Side-chain swaps in a minibinder against a DUF5615 protein

The starting design is a helical minibinder of 87 residues, set against a bacterial DUF5615 domain-containing protein.

Target: MARLKIYTDENVDVRIAEGLKRRGIKAFSAHEKEMMGTSDIEHFKHASAIKAVIFTHDHHFLKIAKELARGGENHWGIIFVEMNKLSVGECIKRLAFYAEILSPAEMKNQIEFL

Starting design: NRARRLFREVLRAAAEFLFELREALEAVAGGDSEEVRRAREGLRMAIAILESALKGVEALIPGDTDRIESLRRLIQYLKRYLAEIEQ

Predicted structure:
Amino acid sequence: MARLKIYTDENVDVRIAEGLKRRGIKAFSAHEKEMMGTSDIEHFKHASAIKAVIFTHDHHFLKIAKELARGGENHWGIIFVEMNKLSVGECIKRLAFYAEILSPAEMKNQIEFL
Amino acid sequence: NRARRLFREVLRAAAEFLFELREALEAVAGGDSEEVRRAREGLRMAIAILESALKGVEALIPGDTDRIESLRRLIQYLKRYLAEIEQ
Repeated sequence: MARLKIYTDENVDVRIAEGLKRRGIKAFSAHEKEMMGTSDIEHFKHASAIKAVIFTHDHHFLKIAKELARGGENHWGIIFVEMNKLSVGECIKRLAFYAEILSPAEMKNQIEFL
Repeated sequence: NRARRLFREVLRAAAEFLFELREALEAVAGGDSEEVRRAREGLRMAIAILESALKGVEALIPGDTDRIESLRRLIQYLKRYLAEIEQ
């Protein structure tokens, strides 16, 4: 069974994707994908193209996901936490929990909060 | 549809239990005594409940292999954490 891929938004600390990789989780940052400075819709499209869950601090992604649902379009999931609510290490631990438990099919079109 | 929602509720409850428990144990200096014992008891009980639930899900919706496997992975995750706090 395939595990989650996680795409971290440009406002997410790059150490989170790095820590997930050290745990054997497929994770990619906006920085390493050369997506810095692009729009939230472009980030969303990139994550969709690689079938990744978006991890973000930005409420705008929640708005985009709700608009997609009204239009009957799919996304591969969003995991959200307020900036500075959790440490980098805690974000990694909680993201790793979900990546270890859930399949992409289970995360499709879902929004989870850390 | 109803089954998907119930699975998500179980997963979120298990996650919340685990994250709060871990934070509480990290806050206790030394990590010994009654708090650790209660955490272990709680984890064992949660695992037993989830194992029973897994058997029920396998019997009622055997074709939902994604949810069945996710429930197995959740149980395995909790067992690994239980082993970690015993040391």

The binder's first and third helices cover a hydrophobic patch formed by target Phe97, Tyr98, Ile101 and Leu102. Around it, salt bridges reach target Lys93, Arg94, Glu100 and Glu112. All structures here are computed, so every effect on binding is a prediction, not a measurement. Each round makes one swap in the best design so far, the incumbent, and is judged against it.

1. What does Phe19Glu do in the first helix? Prediction: the modelled interaction gets much weaker. Phe19 rests against target Arg94 and Phe97, whereas the glutamate variant cannot be placed reliably. Losing the ring's packing probably outweighs any attraction to that arginine.

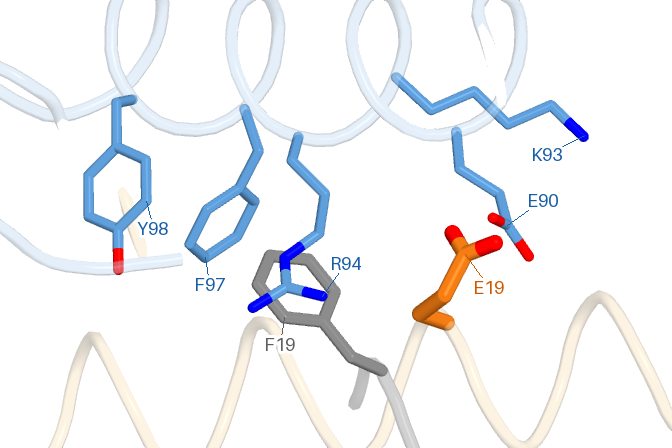
Phe19Glu near target Arg94 and Phe97, with the old side chain gray, the new one orange and target residues blue. Dashes in these pictures mark polar contacts in a single prediction; some don't hold up in repeat predictions, and the text doesn't count them.

2. How does a positive charge, Phe19Arg, fare there? Prediction: it scores far below the incumbent. The arginine touches target Glu90 but leaves Phe97 and brings like charge close to Arg94. Both charged replacements suggest that this site prefers a hydrophobic ring.

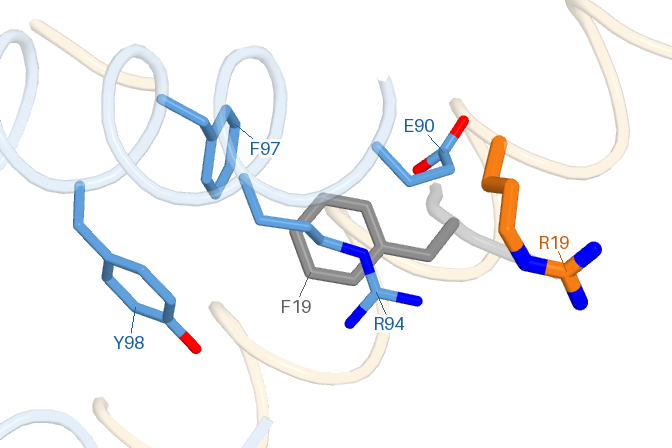
Phe19Arg with target Glu90, Arg94 and Phe97.

3. What follows from Leu74Ile in the third helix? Prediction: it is expected to reduce affinity sharply. Leucine contacts target Phe97 and Ile101, but isoleucine keeps only Ile101. Branching nearer the backbone apparently puts the ring out of reach.

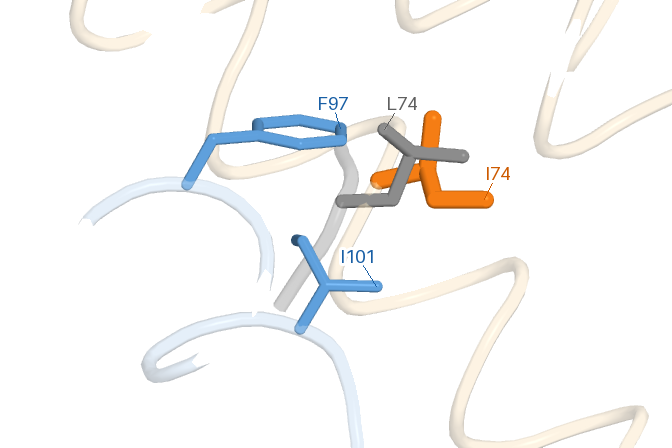
Leu74Ile beside target Phe97 and Ile101.

4. What about Ser70Lys, a turn away? Prediction: it underperforms badly in silico. Serine nestles against target Ile101 and hydrogen bonds to its backbone and to Glu106. Lysine yields no dependable complex, perhaps because it is too long for this close polar fit.

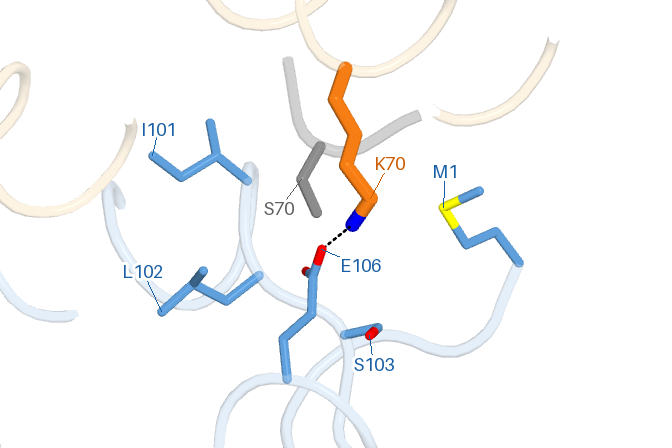
Ser70Lys near target Ile101, Ser103 and Glu106.

5. Does Ala15Gly matter in the first helix? Prediction: the modelled interaction weakens greatly. Alanine's methyl group sits on target Phe97, which glycine only grazes, and binder Phe19 loses that ring too. Glycine may also destabilize the helix.

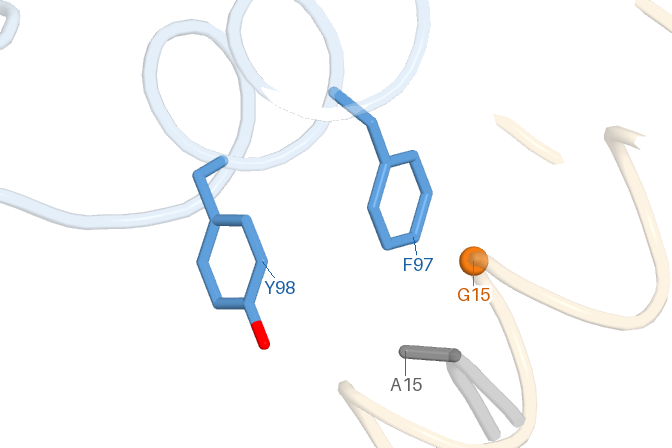
Ala15Gly facing target Phe97 and Tyr98.

6. And a larger residue there, Ala15Ile? Prediction: it falls far below the incumbent. Isoleucine reaches target Phe97 and Tyr98, but binder Leu11 loses both, and binder Phe7 loses target Leu102. The added bulk seems to disrupt neighboring packing.

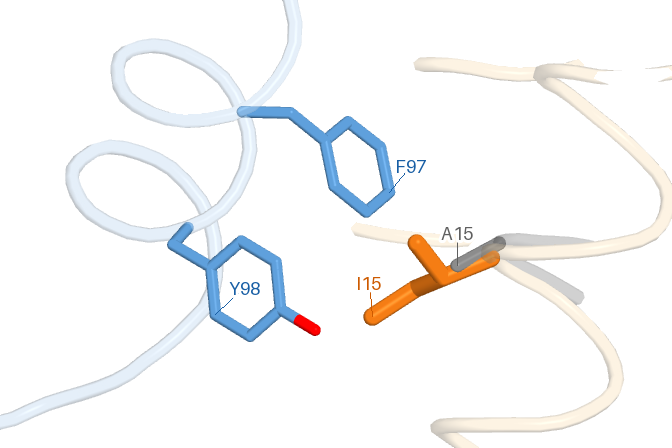
Ala15Ile facing target Phe97 and Tyr98.

7. What comes of Arg8Trp in the first helix? Prediction: the modelled interaction gets stronger, and this becomes the incumbent. Arginine's salt bridge to target Glu112 is gone, but tryptophan lies against target Leu102, Met107, Gln110 and Glu112. Covering nonpolar surface with a broad ring plausibly more than repays the lost charge pair.

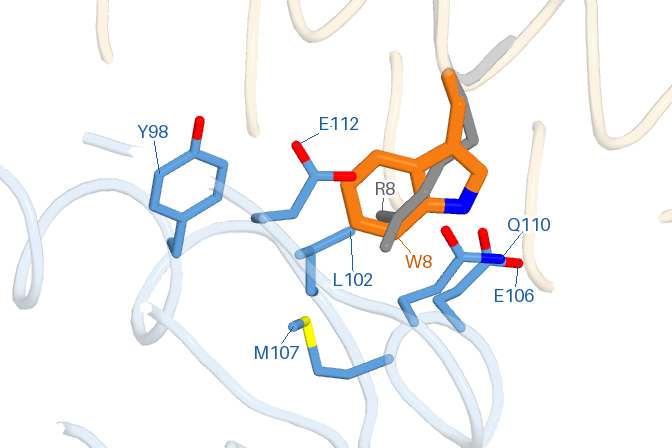
Arg8Trp among target Leu102, Met107, Gln110 and Glu112.

8. With Trp8 carried forward, how does Leu74Phe do? Prediction: it is expected to be very harmful. Leucine fits against target Phe97 and Ile101, while the phenylalanine variant finds no convincing placement. Together with round 3, this suggests that hydrophobicity is insufficient without the appropriate shape.

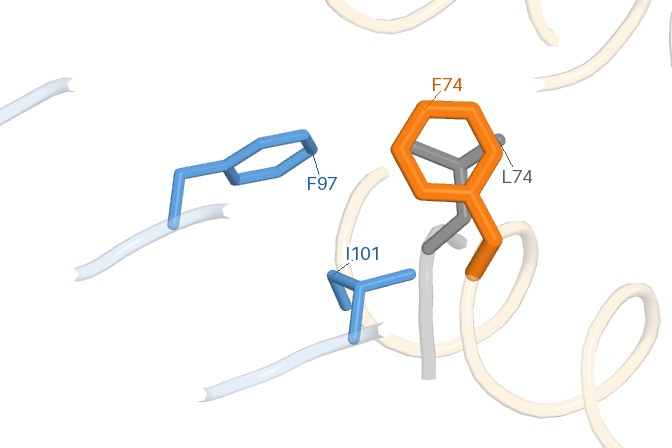
Leu74Phe beside target Phe97 and Ile101.

9. What does the charge reversal Glu23Arg bring? Prediction: it scores about level with the incumbent and is not kept. This first-helix glutamate pairs with target Arg94 in the starting design but has no lasting contact in the incumbent. Arginine makes none either, which may explain the indifference.

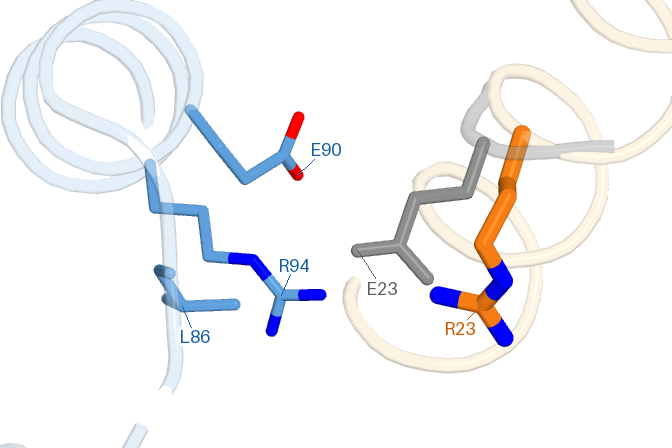
Glu23Arg near target Glu90 and Arg94.

10. How does Phe7Trp play out, early in the first helix? Prediction: it underperforms in silico. Phenylalanine leans on target Leu102 and Glu106, and tryptophan exchanges that packing for a hydrogen bond to Glu106. The bond appears to be incomplete compensation.

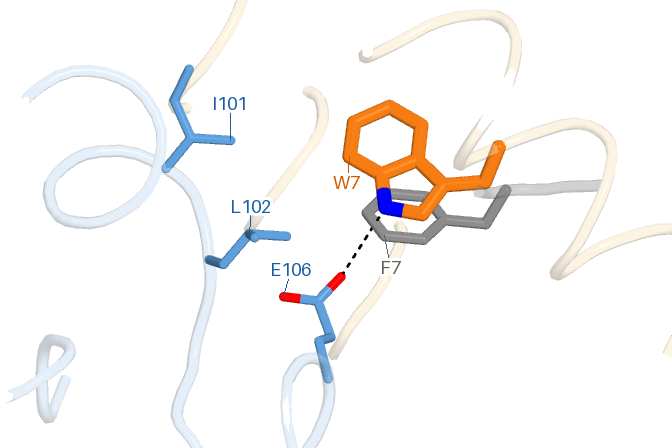
Phe7Trp with target Ile101, Leu102 and Glu106.

11. What if the swap is Phe7Thr instead? Prediction: a large drop in affinity is expected. No trustworthy bound arrangement emerges. Small, polar threonine probably cannot cover target Leu102 and Glu106 as the ring does.

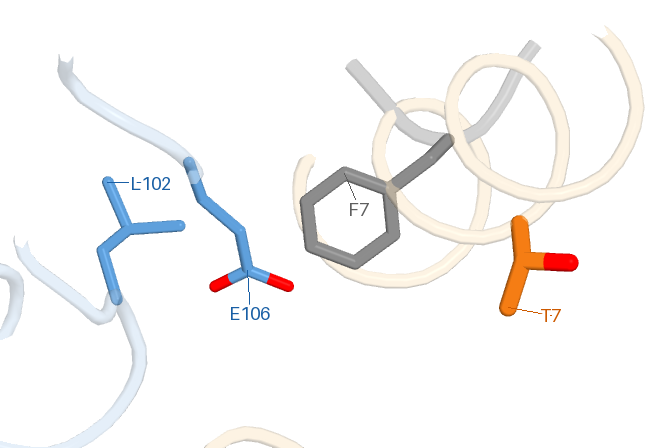
Phe7Thr with target Leu102 and Glu106.

12. Where does Trp8Ser leave the design? Prediction: it scores far below the incumbent. Serine holds none of tryptophan's contacts with target Leu102, Met107, Gln110 and Glu112. Binder Arg4 also loses its hydrogen bond to the backbone of target Lys108. This supports the idea that round 7 owes its gain to the ring, beyond simply removing arginine.

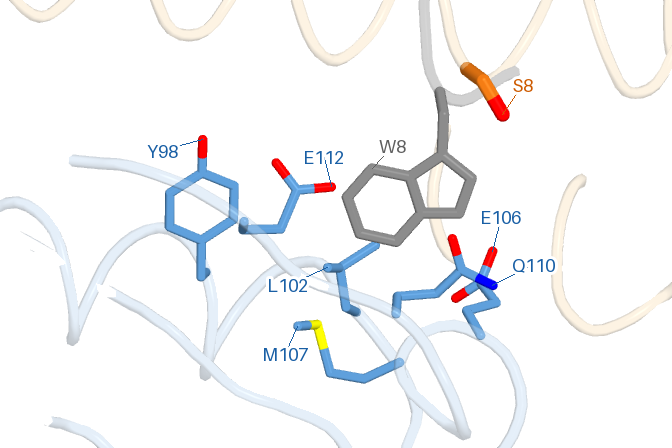
Trp8Ser among target Leu102, Met107, Gln110 and Glu112.

13. What is the effect of Arg22Gln in the first helix? Prediction: it is expected to enhance affinity, and it joins Trp8 in the incumbent. Arginine lies against target Lys93, also positive, while neutral glutamine only brushes it, so repulsion is probably relieved. Elsewhere, target Arg3 gains a salt bridge from binder Asp66 and a hydrogen bond from binder Ser70, but these also appear in round 9 without evident benefit.

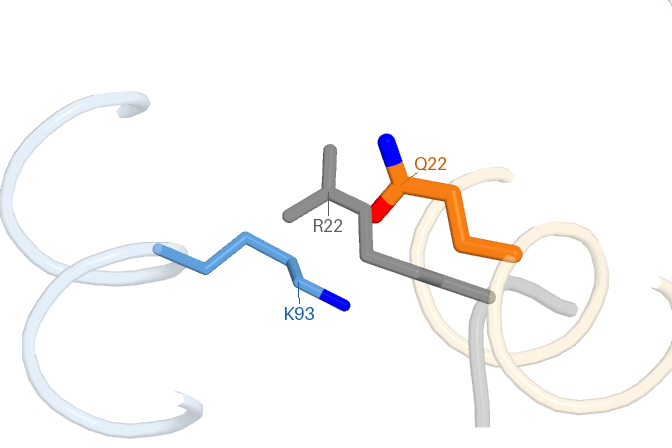
Arg22Gln next to target Lys93.

14. Does Leu18Phe, a turn earlier, change anything? Prediction: it is harmless but no real help, and leucine stays. Either side chain contacts target Phe97, so the position seems to have room for a larger hydrophobic group.

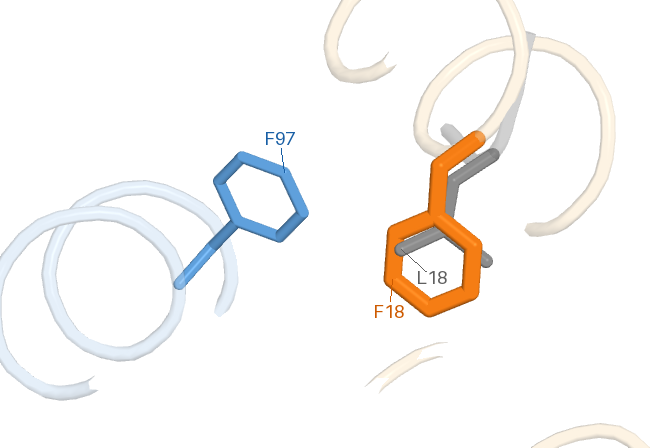
Leu18Phe next to target Phe97.

15. How does Leu11Arg compare? Prediction: the modelled interaction becomes far weaker. This first-helix leucine sits among target Phe97, Tyr98 and Leu102. Arginine touches target Ile101 and Leu102 and forms a salt bridge with Glu106, but abandons the aromatic rings, and binder Arg4 loses its hydrogen bonds to the target. The new charge pair apparently cannot offset those losses.

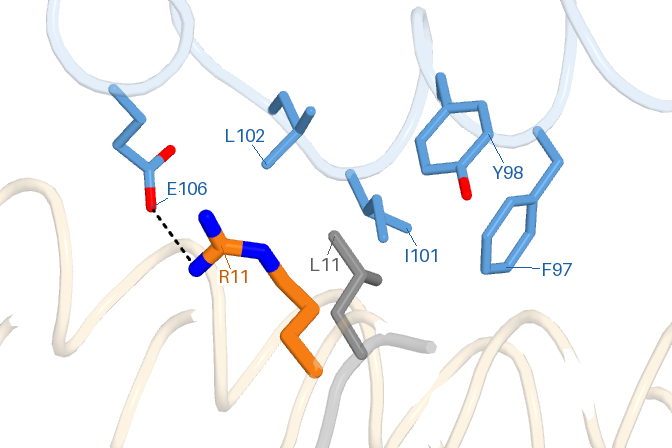
Leu11Arg with target Phe97, Tyr98, Leu102 and Glu106.

16. What happens with Leu11Ala? Prediction: it underperforms by a wide margin in silico. The variant has no reliable placement, so its contacts cannot be read. A methyl group presumably leaves a gap where leucine meets target Phe97, Tyr98 and Leu102.

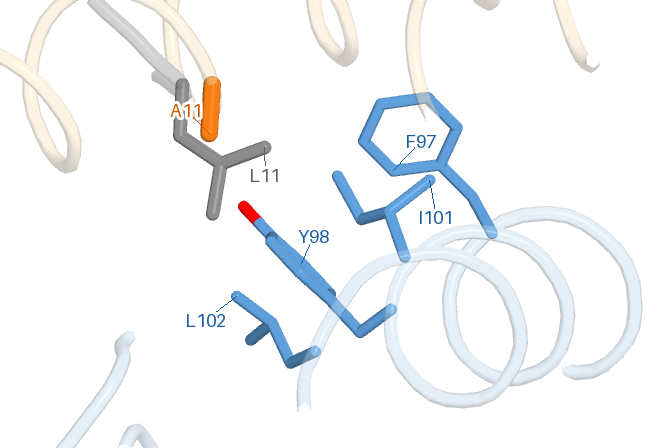
Leu11Ala with target Phe97, Tyr98 and Leu102.

The best design overall is Arg8Trp/Arg22Gln, which scores far above the start in silico and has a confidently modelled interface.

Final design: NRARRLFWEVLRAAAEFLFELQEALEAVAGGDSEEVRRAREGLRMAIAILESALKGVEALIPGDTDRIESLRRLIQYLKRYLAEIEQ

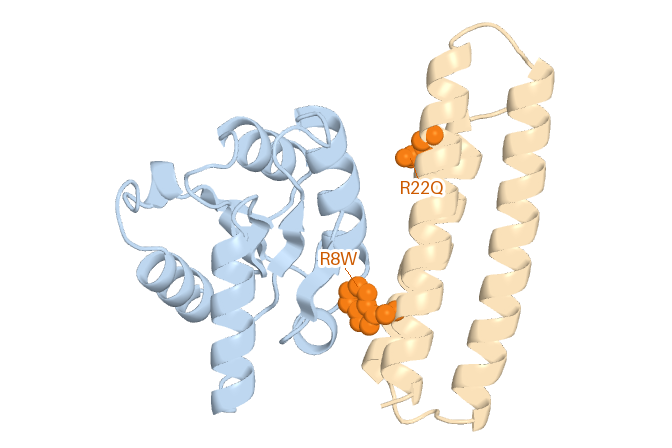
The final complex, with the target pale blue, the binder pale orange and the Arg8Trp/Arg22Gln side chains as orange spheres.

Against this target, the predictions favor closely fitted hydrophobic packing. On the binder, that means phenylalanine at positions 7 and 19, leucine at 11 and 74, a small alanine at 15, and tryptophan at 8 to reach target Leu102 and Met107. Binder position 18 accepts leucine or phenylalanine. Among the binder's polar sites, the models prefer a compact, hydrogen-bonding serine at 70 and neutral glutamine at 22, while 23 tolerates either charge. They argue against putting charges on the hydrophobic patch, shrinking the side chains that cover it, adding bulk at binder positions 7, 15, 70 or 74, and placing a positive charge against target Lys93.